# Fitting a minibinder to the loops of a CHAP domain

A site built mostly from loops poses a mixed chemical problem: exposed backbone and hydroxyl groups need hydrogen-bond partners, while neighbouring nonpolar groups favor burial. Here the site belongs to a CHAP domain-containing protein from Bacillota, and a 93-residue minibinder meets it mainly with its third and fourth helices. All structures and outcomes below are computed predictions, untested by experiment.

Target sequence: MFESINNGISTPSTATPSSSSNNSSGYIIPSTHYGTNPGTYVAATCTFYVKSVMGSRVGDYWGNAEDWAASASADGFTVDNNPVAGSTIAVFGPNVRGGSYGHVAVVESVNKAAGTMVIGEAIDLGNGYFNTTSTVKISDANYGFIHV

Starting binder: SREKLEEALKDAKEIYEKMKNASEEEREKYFQEAMKIFEKYKKLDPAFKNAYDYFKRKYEEAGDNEDKKKWLYEIAVQMAEVIINFLEELLAQ

A model of the two together, with the target as the first chain:
Amino acid sequence: MFESINNGISTPSTATPSSSSNNSSGYIIPSTHYGTNPGTYVAATCTFYVKSVMGSRVGDYWGNAEDWAASASADGFTVDNNPVAGSTIAVFGPNVRGGSYGHVAVVESVNKAAGTMVIGEAIDLGNGYFNTTSTVKISDANYGFIHV
Amino acid sequence: SREKLEEALKDAKEIYEKMKNASEEEREKYFQEAMKIFEKYKKLDPAFKNAYDYFKRKYEEAGDNEDKKKWLYEIAVQMAEVIINFLEELLAQ
Repeated sequence: MFESINNGISTPSTATPSSSSNNSSGYIIPSTHYGTNPGTYVAATCTFYVKSVMGSRVGDYWGNAEDWAASASADGFTVDNNPVAGSTIAVFGPNVRGGSYGHVAVVESVNKAAGTMVIGEAIDLGNGYFNTTSTVKISDANYGFIHV
Repeated sequence: SREKLEEALKDAKEIYEKMKNASEEEREKYFQEAMKIFEKYKKLDPAFKNAYDYFKRKYEEAGDNEDKKKWLYEIAVQMAEVIINFLEELLAQ
């Protein structure tokens, strides 16, 4: 996990990072030391991050983040509305989080009583993508959860 | 085809080395060379198409912002390395 790099991440819309303001350009969090190849996903993007964390459990050709639920279902993965920490990918439709191509994140913990979850993600802060951990509403993942 | 993948790998390795070792004055030139390579192979594999589409859009959005262009250059260097590793995995099959 790249969270050990406390680079002061901030976002105009949904991410919670506090301190990217100290940098005239966005930080690039080093793409991976996980020993996996993020394949067709563009460096520093949300899909790249999730592929690097989940490895072979994510297909090489699932497309833009908005397409992942459908692509995963076509590959035989269960997609539903039930987040499970450590084993599910939250899928956000266009313009809900991260922009017009949708967003994906790793579910790290779930608080069903509060209706929230903690997600690990790479998210665009206006200057680029940063890896961070955020607390969001479970319902924000309006394209559901891929069980990998 | 295998021959096309090997050609793409060679081109990706050459541009990666140039970009990695570039002076600041050379960055614009090598970024554009990388874009030509992404475009050349965009029908060969989505890795190239996705990189081409992303960097074309982001570079246009950056306009005259030199800090954003520097950041995009650094991402493009990383993307070239990712593509090299991915093509090597495909060819090892």

Each round mutates the parent, meaning the best binder so far, and is judged against it.

## Round 1

Tryptophan 71, on helix 4, rests against target Gly128. If the mutation of tryptophan 71 to glutamine goes ahead, the parent is predicted to be much the better binder. The variant cannot be placed reliably on the target. A flexible polar amide may be a poor substitute for nonpolar surface here.

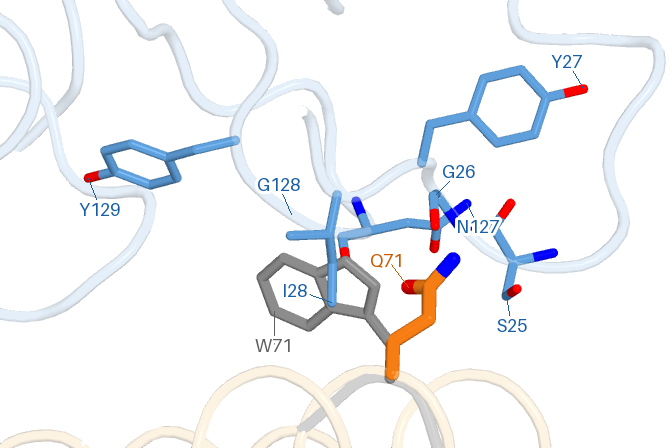
Tryptophan 71 (gray) to glutamine (orange), overlaid on the parent's pose, with target residues including Tyr27, Gly128 and Tyr129 in blue. Throughout, dashed lines are the polar contacts of just the one model drawn; the text goes by what most predictions agree on, which may be fewer bonds.

## Round 2

Alanine 51 to tryptophan is paired with isoleucine 75 to arginine. The alanine, on helix 3, grazes target Val42, while the isoleucine, on helix 4, meets target Ala43 and Ala44. Predicted affinity declines from the parent's, and no dependable binding arrangement emerges. Both replacements are larger and could crowd the interface, but their effects cannot be separated.

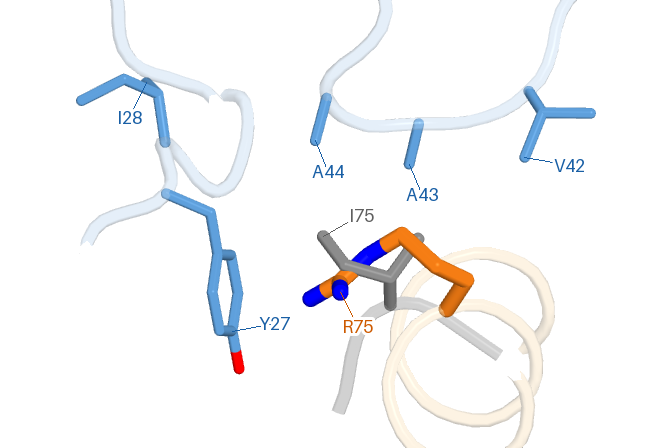
Isoleucine 75 to arginine, with target Val42, Ala43 and Ala44.

## Round 3

Arginine 57, on helix 3, lies against target Tyr101. Engineered into the parent, arginine 57 to lysine greatly loosens predicted binding and leaves the binder's placement uncertain. Since the charge is retained, arginine's reach or its flat guanidinium group may be what suits the aromatic ring.

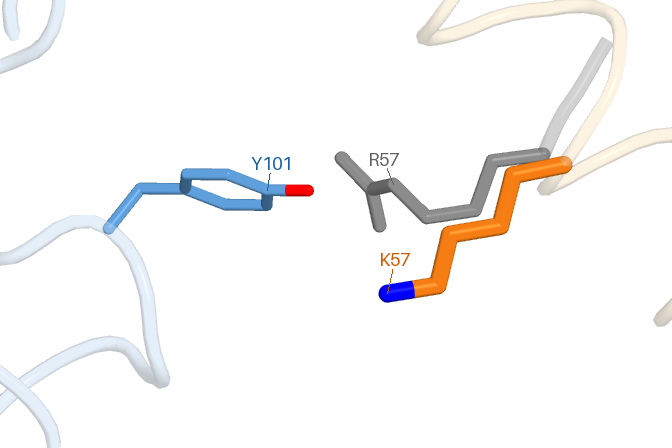
Arginine 57 to lysine, overlaid on the parent's pose beside target Tyr101.

## Round 4

Isoleucine 75 to leucine rearranges the side chain touching target Ala43 and Ala44. Predicted binding moves sharply downward, and the modelled complex is too uncertain to supply contacts. The two residues are equal in size, so shape probably matters: isoleucine branches at the beta carbon, next to the backbone, and leucine branches farther out.

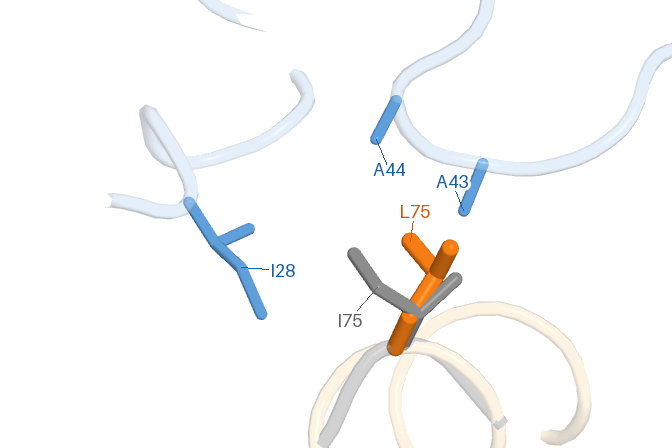
Isoleucine 75 to leucine, overlaid on the parent's pose near target Ile28, Ala43 and Ala44.

## Round 5

Methionine 79, on helix 4, contacts target Val42. If methionine 79 changes to threonine, the parent is predicted to be far outperformed. Threonine keeps that contact and hydrogen-bonds to the backbone of target Ala43. Binder Trp71 also gains target Ile29, and binder Asn85 gains target Pro38. The shorter side chain plausibly lets the helix settle closer while satisfying a backbone group. This variant becomes the parent.

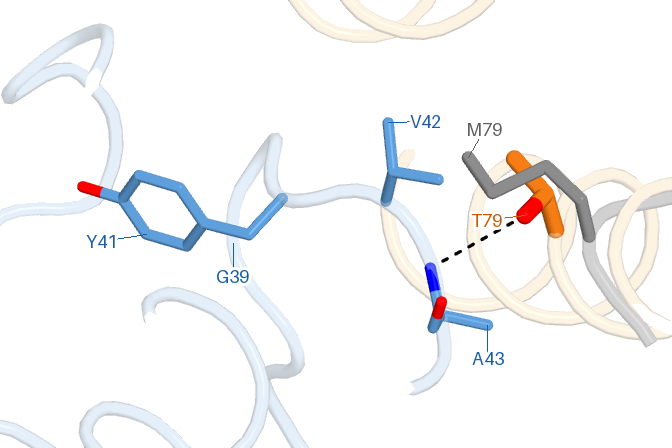
Methionine 79 to threonine, with target Tyr41, Val42 and Ala43.

## Round 6

Helix 3 takes tyrosine 54 to leucine and arginine 57 to glutamate. The tyrosine covers target Val42 and Thr45, and the arginine meets target Tyr101. Computed affinity falls far below the parent's. The binder sits differently, with its Leu54 against target Thr40 and its Glu57 lacking a consistent partner. Losing the ring, reversing the charge, or both could be responsible.

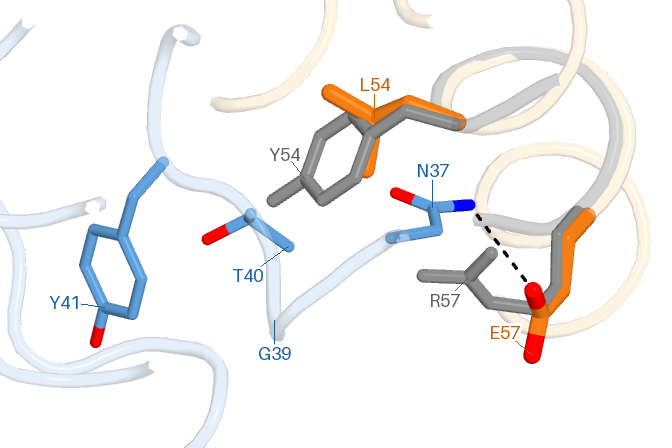
Tyrosine 54 to leucine and arginine 57 to glutamate, with the parent overlaid on the new pose near target Asn37, Thr40 and Tyr41.

## Round 7

Helix 4 takes tryptophan 71 to valine and phenylalanine 86 to tyrosine. The tryptophan now touches target Tyr27, Ile29, Gly128 and Tyr129, and the phenylalanine sits among target Pro38, Gly39, Thr40, Asp60 and Tyr61. Together, the mutations severely loosen modelled binding.

Binder Val71 retains only target Tyr27. Binder Tyr86 hydrogen-bonds to target Tyr61, while binder Asp45 loses its bond to that residue and binder Asn85 leaves target Pro38. Either reduced packing or the exchanged hydrogen bond might be costly.

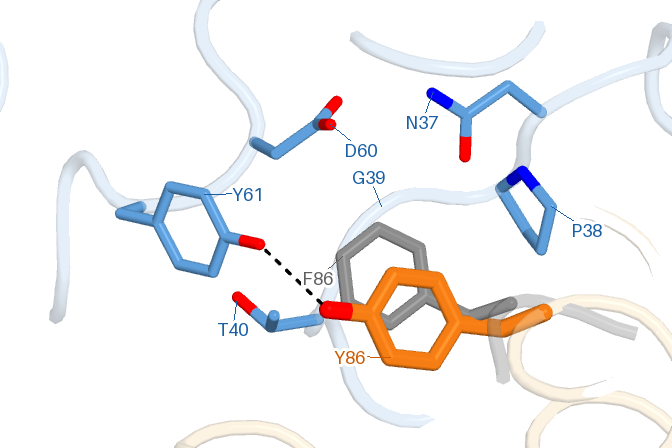
Phenylalanine 86 to tyrosine, with target Pro38, Thr40, Asp60 and Tyr61.

## Round 8

Tryptophan 71 to valine now comes with glutamine 78 to leucine. The tryptophan has the contacts just described, and the glutamine, also on helix 4, hydrogen-bonds to target Tyr34. Predicted binding moves upward.

Binder Val71 touches target Tyr27, binder Leu78 takes up target Ile29, and binder Ile75 reaches target Tyr129. Leucine may replace some of the nonpolar packing that tryptophan supplied, although neither mutation is tested alone. Both pass into the new parent.

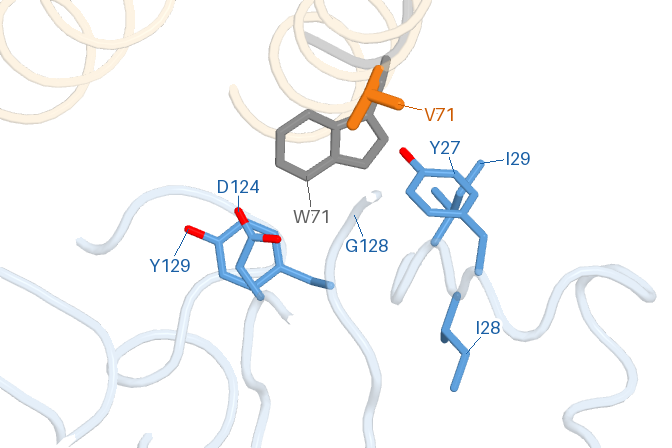
Tryptophan 71 to valine, with target Tyr27, Ile29, Gly128 and Tyr129.

## Round 9

Tyrosine 54 to aspartate accompanies leucine 90 to histidine. The tyrosine contacts target Val42 and Thr45 and hydrogen-bonds to target Tyr129. The leucine, on helix 4, only brushes target Tyr61. If both go ahead, the parent is expected to bind far better than the variant.

Binder Asp54 keeps only target Val42, and binder His90 stays marginal. The binder shifts: its Arg57 leaves target Tyr101, its Thr79 loses the backbone bond, and its Ile75 trades target Tyr129 for Ala43. Losing the well-connected tyrosine seems the likelier cause, though it is not isolated.

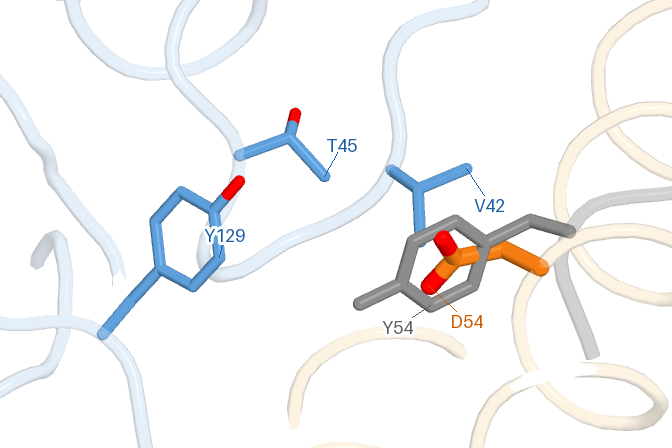
Tyrosine 54 to aspartate, with target Val42, Thr45 and Tyr129.

## Round 10

Phenylalanine 86 to tyrosine, alone, adds a hydroxyl to a ring surrounded by target Asn37 through Thr40, Asp60 and Tyr61. Predicted affinity declines steeply. The new ring keeps target Gly39 and Thr40 and hydrogen-bonds to target Tyr61, which again loses its bond to binder Asp45. The hydroxyl seems to displace an existing partner and disturb packing, so a new hydrogen bond need not be a net gain.

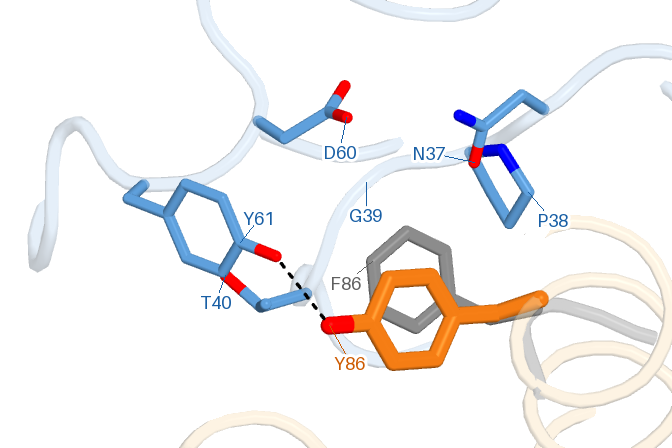
Phenylalanine 86 to tyrosine, with target Asn37, Gly39, Thr40 and Tyr61.

## Round 11

Proline 46 begins helix 3, against target Thr40 and Tyr61. Built into the parent, proline 46 to methionine tightens predicted binding. Methionine touches the same residues, so the contacts do not explain the gain, though its flexible chain may fit them more closely. The mutation is carried forward.

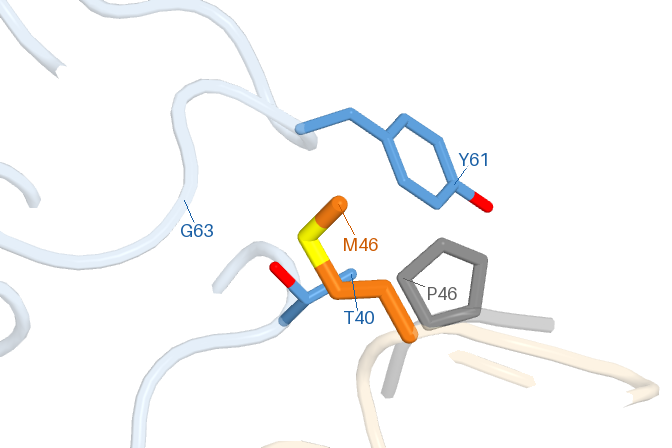
Proline 46 to methionine, with target Thr40, Tyr61 and Gly63.

## Round 12

Isoleucine 75 to valine shortens a side chain now touching target Ala44. Predicted binding stays about level, and the parent is retained. Valine contacts target Ala44 and Tyr129. Binder Asp67 and Lys68 reach target Tyr27, while target Ile29 passes from binder Leu78 to Val71. Valine shares isoleucine's beta branch, which may explain why it is tolerated where leucine, in an earlier parent, is not.

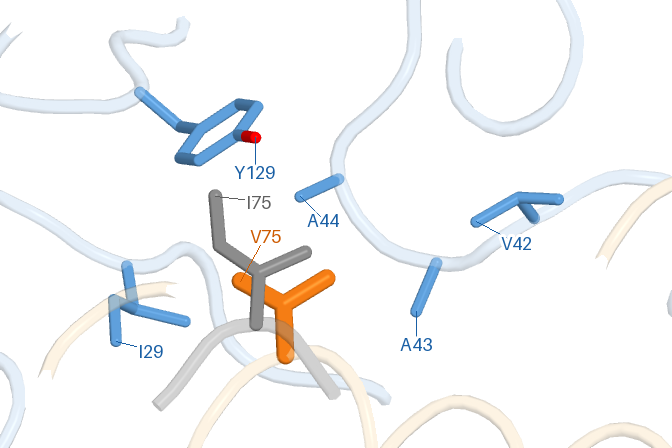
Isoleucine 75 to valine, with target Ile29, Ala44 and Tyr129.

## Round 13

Glutamate 28, on helix 2, has no lasting contact with the target. If glutamate 28 changes to aspartate, the parent is roughly matched in predicted binding and stays in place. Aspartate finds no partner either, and keeping the charge away from the interface presumably changes little.

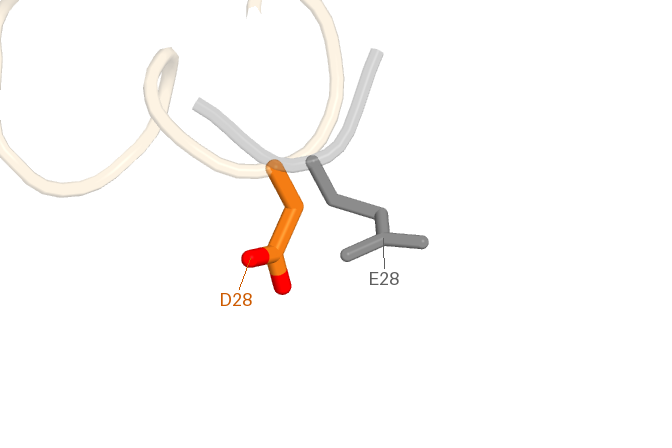
Glutamate 28 to aspartate, with no target residue near enough to show.

## Round 14

Methionine 46 to lysine joins phenylalanine 86 to tyrosine. Both parent residues touch target Thr40 and Tyr61, and the phenylalanine also meets target Gly39 and Asp60. Computed affinity drops far below the parent's, with no trustworthy placement. The tyrosine could suffice to explain this, given round 10, so lysine's effect remains unknown.

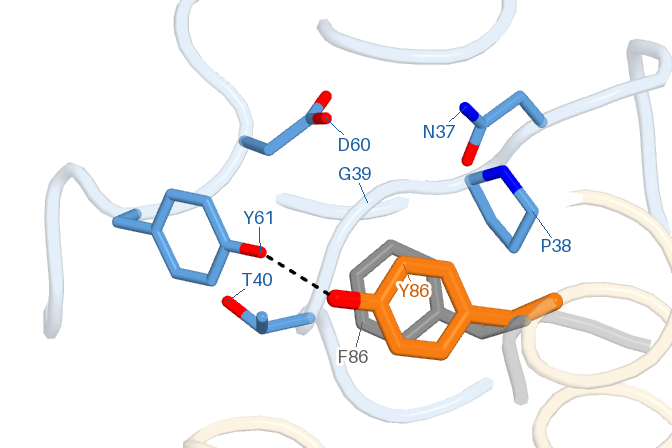
Phenylalanine 86 to tyrosine, with target Gly39, Thr40, Asp60 and Tyr61.

## Round 15

Aspartate 45 to valine is combined with methionine 46 to phenylalanine. The aspartate, in a loop, touches and hydrogen-bonds to target Tyr61, and the methionine lies against target Thr40 and Tyr61. Introduced into the parent, the pair greatly weakens predicted binding and leaves the complex poorly defined. Valine's side chain cannot make the hydrogen bond, and a rigid ring may fit poorly next door. Either could contribute.

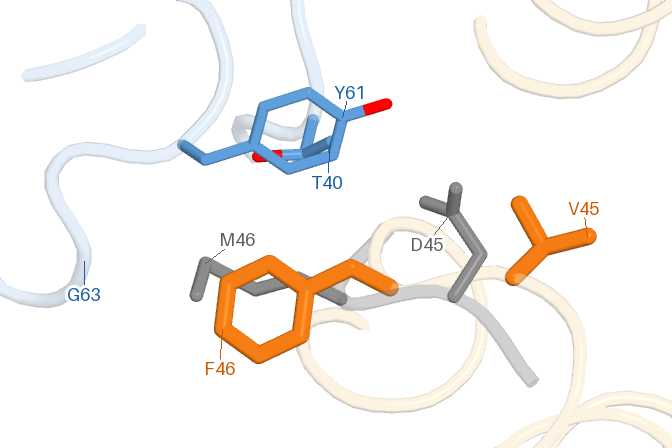
Aspartate 45 to valine and methionine 46 to phenylalanine, with target Thr40, Tyr61 and Gly63.

## What the target favors

The best design comes from round 11 and is predicted to bind far better than the start. It carries proline 46 to methionine, tryptophan 71 to valine, glutamine 78 to leucine and methionine 79 to threonine.

Final binder: SREKLEEALKDAKEIYEKMKNASEEEREKYFQEAMKIFEKYKKLDMAFKNAYDYFKRKYEEAGDNEDKKKVLYEIAVLTAEVIINFLEELLAQ

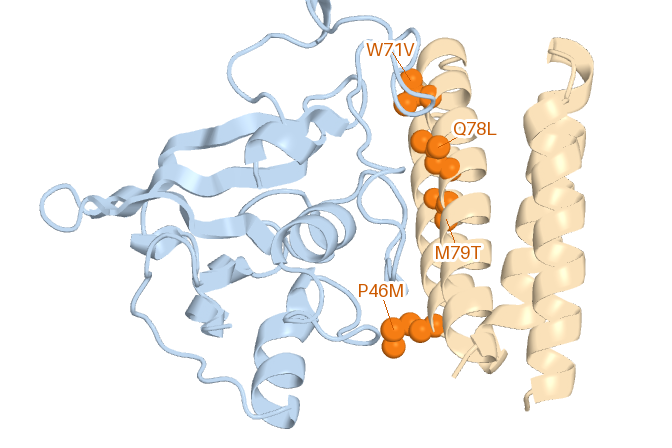
The final complex, with the target pale blue, the binder pale orange and side chains that differ from the start as orange spheres.

Around target Thr40 and Tyr61, the predictions favor a binder with a hydrogen-bonding Asp45, a flexible nonpolar Met46 and the plain ring of Phe86. Along target Val42 to Ala44, they favor threonine at binder position 79, bonding to the backbone, and beta-branched isoleucine or valine at 75. The binder's nonpolar Val71 and Leu78 are favored as a pair against target Tyr27 and Ile29.

On helix 3, the predictions support keeping aromatic Tyr54 against target Val42, Thr45 and Tyr129, and Arg57 against target Tyr101. Binder Asn50 hydrogen-bonds to target Thr40 and binder Lys58 forms a salt bridge with target Asp124, though neither is varied.

The binder substitutions to avoid, by these predictions, are lysine at 57, glutamine at 71, leucine at 75 and tyrosine at 86. Replacing binder Asp45 or Tyr54 also looks risky, although that evidence comes only from paired mutations. At this site, even a chemically conservative mutation can carry a large predicted cost.